# Nanobody replacements against a Coriobacteriales glutathione S-transferase domain protein

The target is a glutathione S-transferase domain-containing protein from Coriobacteriales.

Target sequence, possibly a single domain of the protein: MTLYYLPTCPHCHRVINWIEAHGLTNRFNFVDASSDSSAQEALFQASSEGSVPCLVTPEGRAIVGDTPIIEYLETQNA

Starting nanobody (VHH), numbered sequentially along the chain: EVQLVESGGGLVQAGGSLRLSCVASGIILEDYAIAWYRQPPGNERDWVATILGDTIRYADSVKGRFTVSRDNAKNTLYLQMNSLEPEDTATYYCWDNNNRIWGQGTLVTVSS

All structures and binding effects described here are computed, not measured.

## CDR3 positions 100 and 97

R100Q, in the binder's CDR3, is predicted to be binding-neutral. It trades a long, positively charged side chain for a neutral amide. Neither this mutant nor the starting design docks reliably, so there are no contacts to compare, and the start remains the running best.

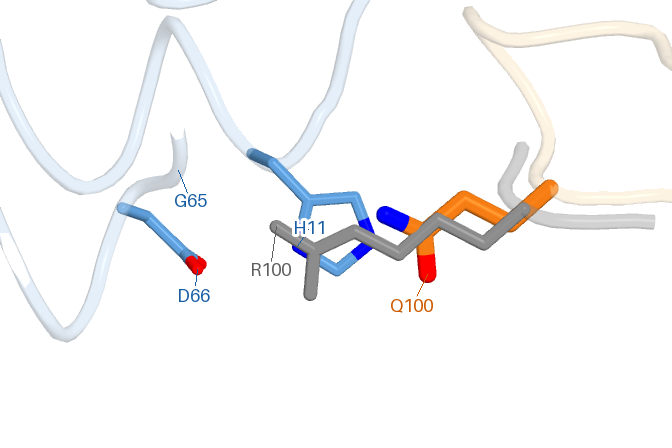
R100Q near target H11, G65 and D66, with the old side chain in gray, the new one in orange and target residues in blue. The close-ups each come from a single predicted structure, whose polar contacts are dashed; only those that persist from model to model count as bonds in the text.

Predicted binding after R100Y is about the same as for the starting design. An aromatic ring settles the nanobody on the target no better than the amide does, and the arginine stays.

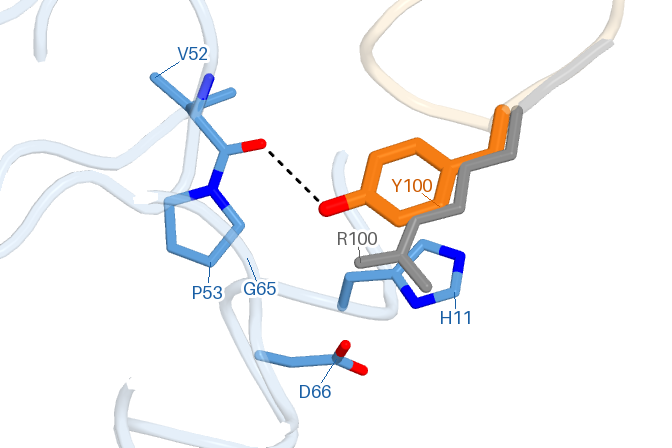
R100Y with target H11, V52, P53, G65 and D66.

Modelling N97Y, also in CDR3, suggests poorer binding to the target. A small amide gives way to a bulky ring that may be hard to accommodate, but the placement is too uncertain to point to a clash. We keep the asparagine.

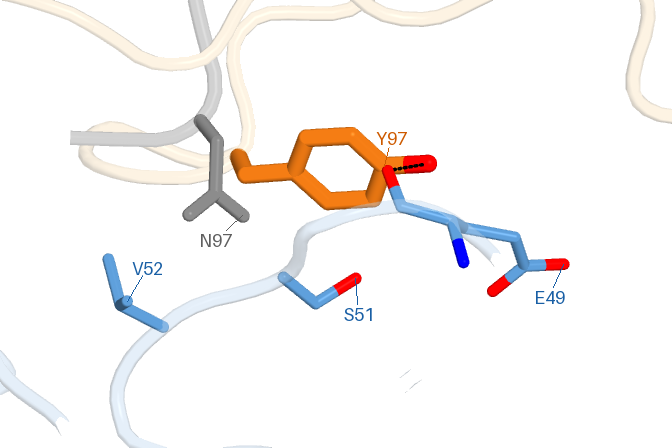
N97Y with target E49, S51 and V52.

N97S is a predicted loss for binding too, again without a dependable pose. Since larger and smaller side chains both do worse, bulk alone is an unlikely explanation. Asparagine's particular reach and hydrogen-bonding pattern may be what matters, and the running best is unchanged.

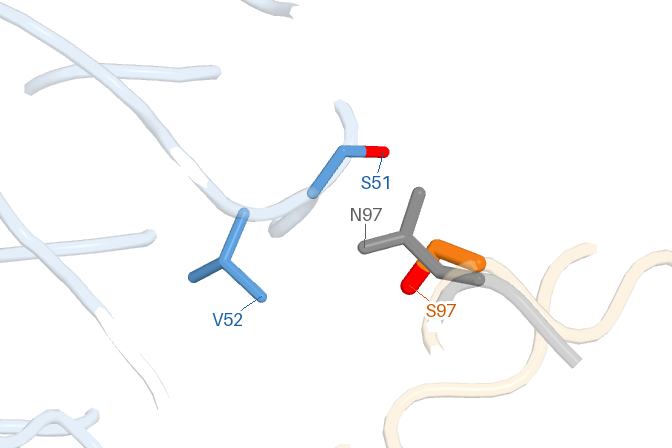
N97S with target S51 and V52.

## CDR2 and the other loops

Binding after T50V, in the binder's CDR2, is predicted to be weaker. Valine has nearly the shape of threonine, with a methyl in place of the hydroxyl. That makes me suspect the hydroxyl is useful, though neither model is reliable enough to show a partner for it. Threonine stays.

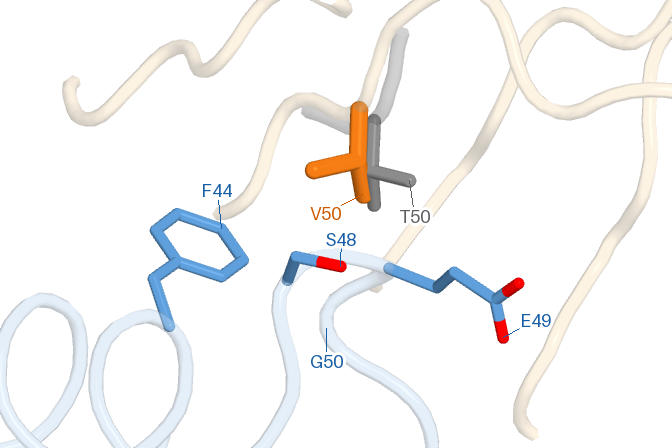
T50V with target F44, S48, E49 and G50.

The calculation for R57N suggests poorer binding. This CDR2 replacement shortens the side chain and removes its charge. With the docking still unresolved we cannot say which matters, and it is not carried forward.

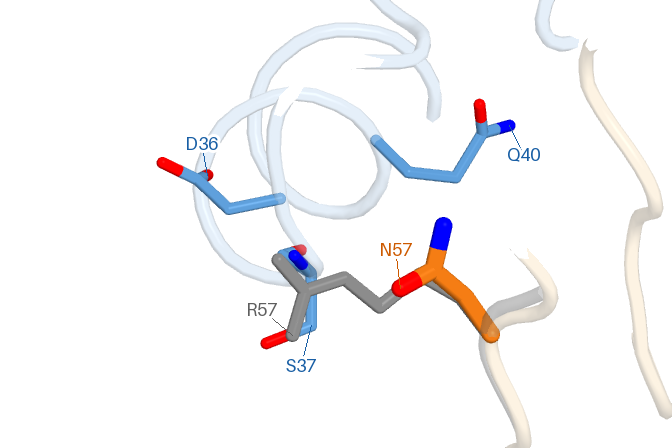
R57N with target D36, S37 and Q40, the old binder laid onto the new pose.

R100G, back in CDR3, comes out binding-neutral in the prediction and is not adopted. Even removing the side chain makes little difference, so this poorly docked starting design seems indifferent to what occupies position 100.

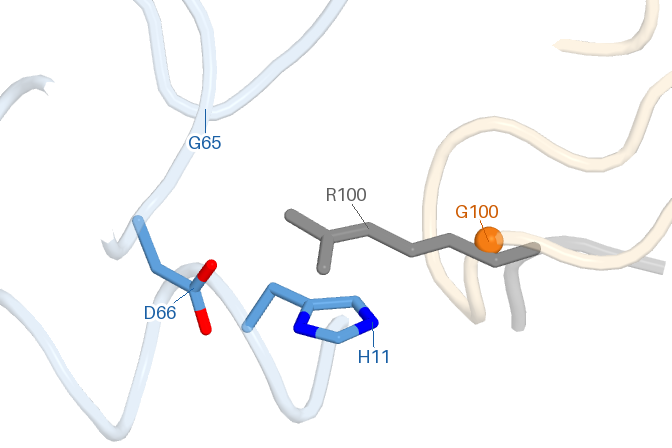
R100G with target H11, G65 and D66.

Computed binding after R57W is weaker than for the running best. Tryptophan offers a broad nonpolar face, yet no convincing pose emerges. Both replacements at 57 give up arginine's charge and flexible reach, either of which could account for the results, so arginine remains.

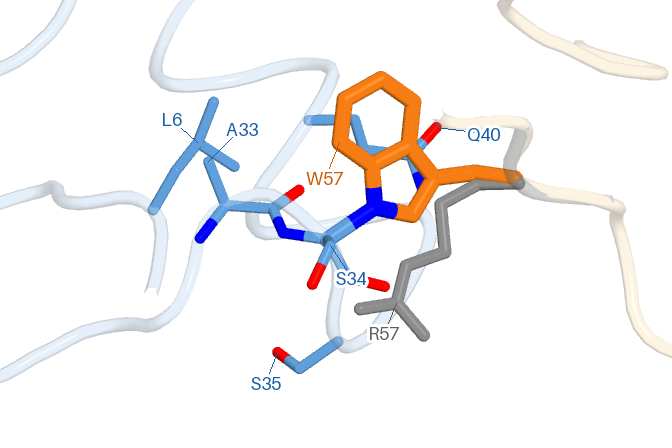
R57W with target L6, A33, S34, S35 and Q40, the old binder laid onto the new pose.

Modelling D31T, in the binder's CDR1, suggests essentially unchanged binding. Exchanging a carboxylate for a small neutral side chain leaves the placement as doubtful as before. The charge does not appear decisive in this background, and we stay with aspartate.

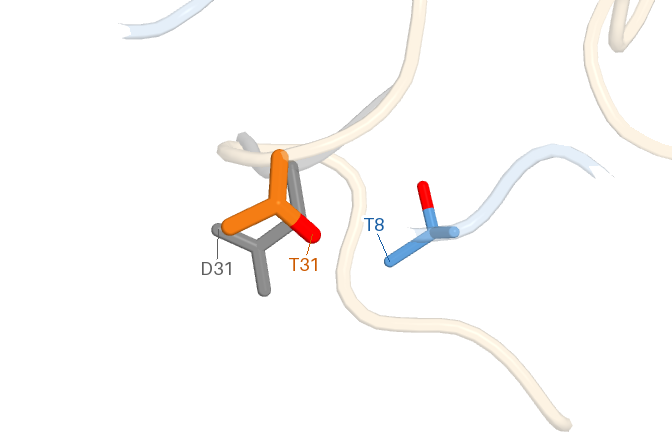
D31T with target T8.

T50L is a computed loss for binding. It gives no trustworthy contacts, but it agrees with T50V: two nonpolar side chains of different sizes both fall short of threonine, which again points to the hydroxyl. The starting design is still the running best.

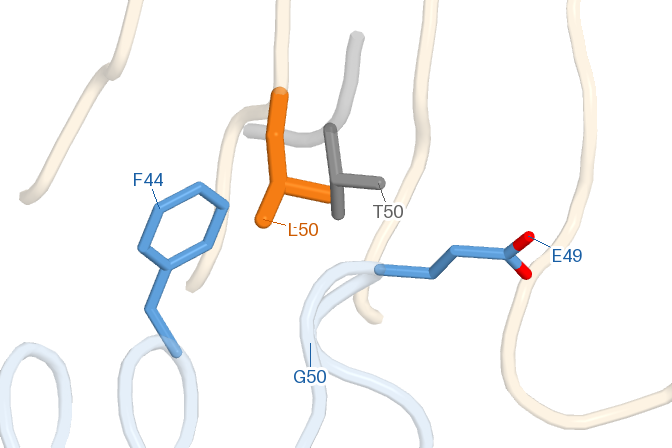
T50L with target F44, E49 and G50.

## CDR1 positions 32 and 33

Binding after Y32I is predicted to be stronger, and this mutant becomes the running best. With a compact, branched side chain in place of the tyrosine ring, the nanobody now takes up a defined position on the target. Its I32 only grazes target T8, too little contact to explain the gain. Perhaps losing the ring lets CDR1 sit closer or adopt a more suitable shape.

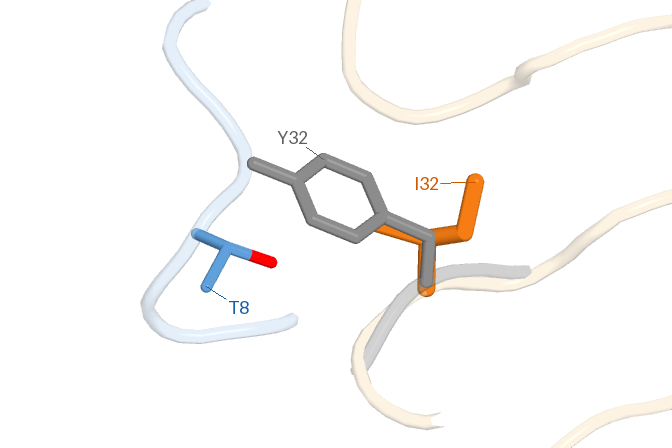
Y32I with target T8.

The prediction for the binder's A33S, added to Y32I, suggests better binding to the target. The alanine only brushes target L6 and G50, whereas serine makes a hydrogen bond to the backbone of G50. Glycine has no side chain to shield its main chain, so a short hydroxyl is a natural partner, and this bond is the likely source of the gain. Y32I+A33S is the new running best.

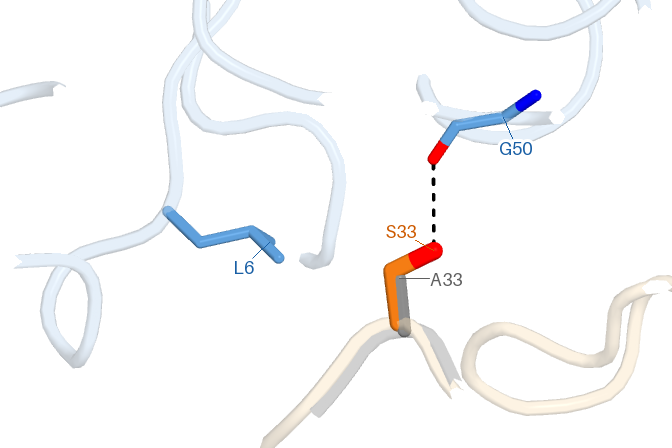
Binder A33S with target L6 and G50.

## CDR3 and CDR1 along the target's loops

N98Y is predicted to be a large loss for binding. In the running best, the binder's N98 hydrogen-bonds to target T8 and rests against C9. With tyrosine there, the whole nanobody loses its defined pose. The ring probably cannot fit where the small amide sits or reproduce its bond, and we keep N98.

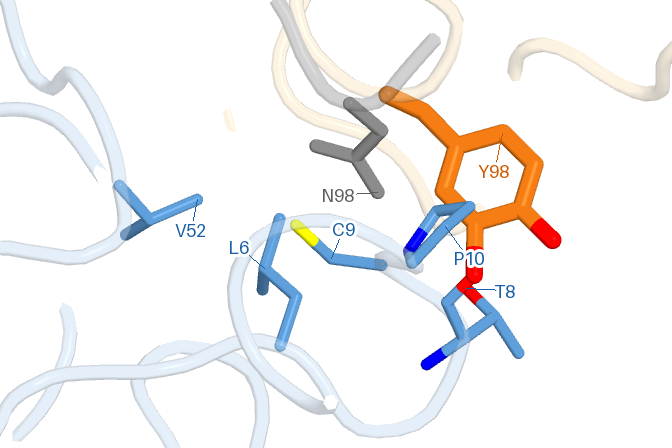
N98Y with target L6, T8, C9, P10 and V52.

Expected binding after S33G is weaker. The hydrogen bond to target G50 disappears, leaving a faint touch on L6. The effect also spreads to CDR2, where the binder's T50 no longer packs against target E49 and its L52 loses contact with target A33. Serine outperforms both alanine and glycine, suggesting that its hydroxyl helps seat this part of the nanobody, and it stays.

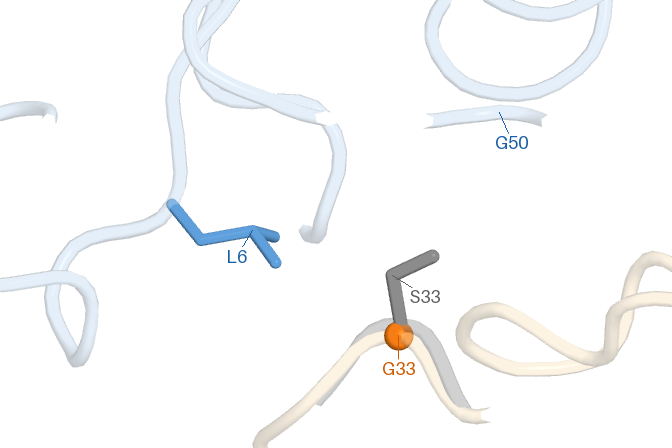
S33G with target L6 and G50.

Modelling R100G again, now on Y32I+A33S, suggests far poorer binding. In this running best, the binder's R100 forms a salt bridge with target D66 and both hydrogen-bonds to and lies against H11. Glycine can do none of this, and the docking becomes unreliable, so arginine is retained.

The same replacement is predicted to be neutral in the starting design, presumably because the arginine there has no settled interactions to lose. Apparent tolerance in a poorly docked design is a weak guide to what a residue does once the interface forms.

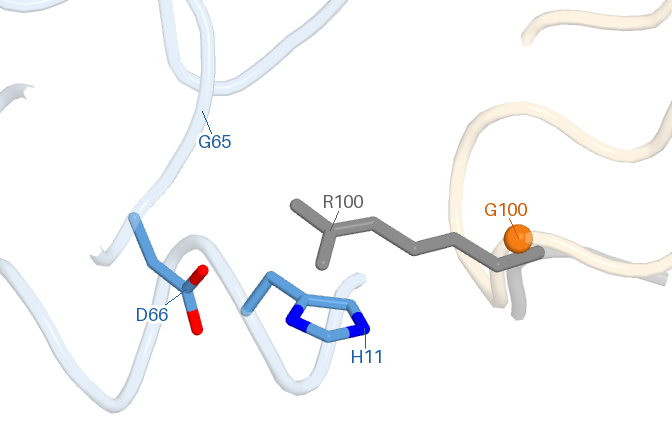
R100G in the Y32I+A33S background, with target H11, G65 and D66.

## CDR2 position 52

The binder's L52V is a large predicted gain for binding and becomes the running best. Leucine packs against target L6, A33, Q40 and F44. Valine, shorter by one carbon, gives up L6 and A33, keeps Q40 and F44, and picks up L43. Its contacts now lie entirely on the helix carrying those residues. I read this as a matter of fit: the compact hydrophobic side chain probably nestles against L43 and F44 and lets CDR2 lie more snugly along the helix.

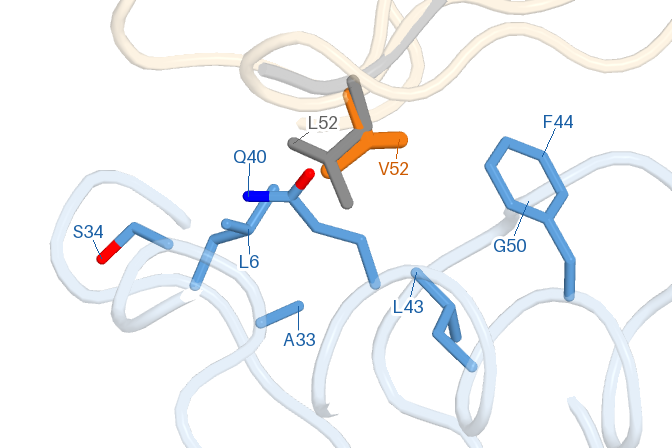
Binder L52V with target L6, A33, S34, Q40, L43, F44 and G50.

## The assembled interface

The best design overall is Y32I+A33S+L52V. It is predicted to bind far better than the start, and its interface is modelled with confidence.

Final sequence: EVQLVESGGGLVQAGGSLRLSCVASGIILEDISIAWYRQPPGNERDWVATIVGDTIRYADSVKGRFTVSRDNAKNTLYLQMNSLEPEDTATYYCWDNNNRIWGQGTLVTVSS

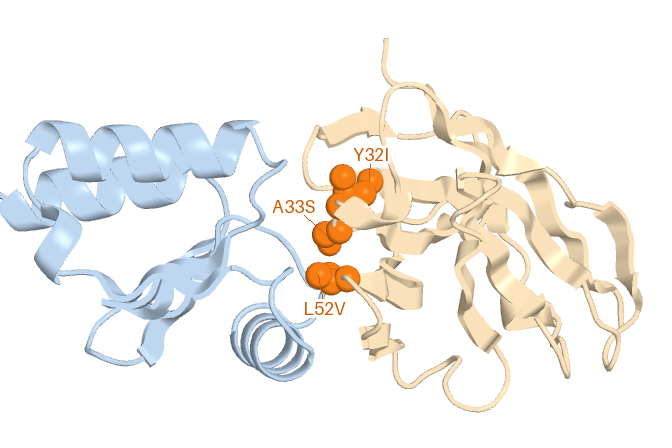
The final complex, with the target in pale blue, the binder in pale orange and the side chains that differ from the start as orange spheres.

## What the predictions favor for this target

On the target helix bearing Q40, L43 and F44, the predictions favor compact hydrophobic packing, with valine preferred to leucine at binder position 52. The binder's T55 and R57 also lie against F44, while T55 and the backbone of D54 hydrogen-bond to Q40. Arginine does better at 57 than asparagine or tryptophan.

The target loop from S48 to V52 calls for small polar side chains that can reach its backbone. Binder S33 bonds to the main chain of G50, T50 to that of E49, and N97 to that of target V52 while packing against S51. These bonds offer a plausible reason to keep all three residues, although the replacements at 50 and 97 were assessed only in poorly docked designs. From the framework, Y37 hydrogen-bonds to target E49 and W47 covers S48 and E49, but no mutant tests either.

Around target T8, C9, H11 and D66, the models favor a small amide at binder position 98 and arginine at 100, whose length and charge let it engage both H11 and D66. Binder D31 packs against T8 and bonds to it through its own backbone, which may be why threonine is tolerated in the starting design. Isoleucine is preferred to tyrosine at 32, apparently for an indirect reason.

The predictions argue against aromatic bulk at binder positions 32, 57, 97 and 98, shortening N97 to serine, and dropping the hydroxyl at 33 or 50. Once the nanobody is seated, the largest computed losses come from putting tyrosine at 98 or glycine at 100.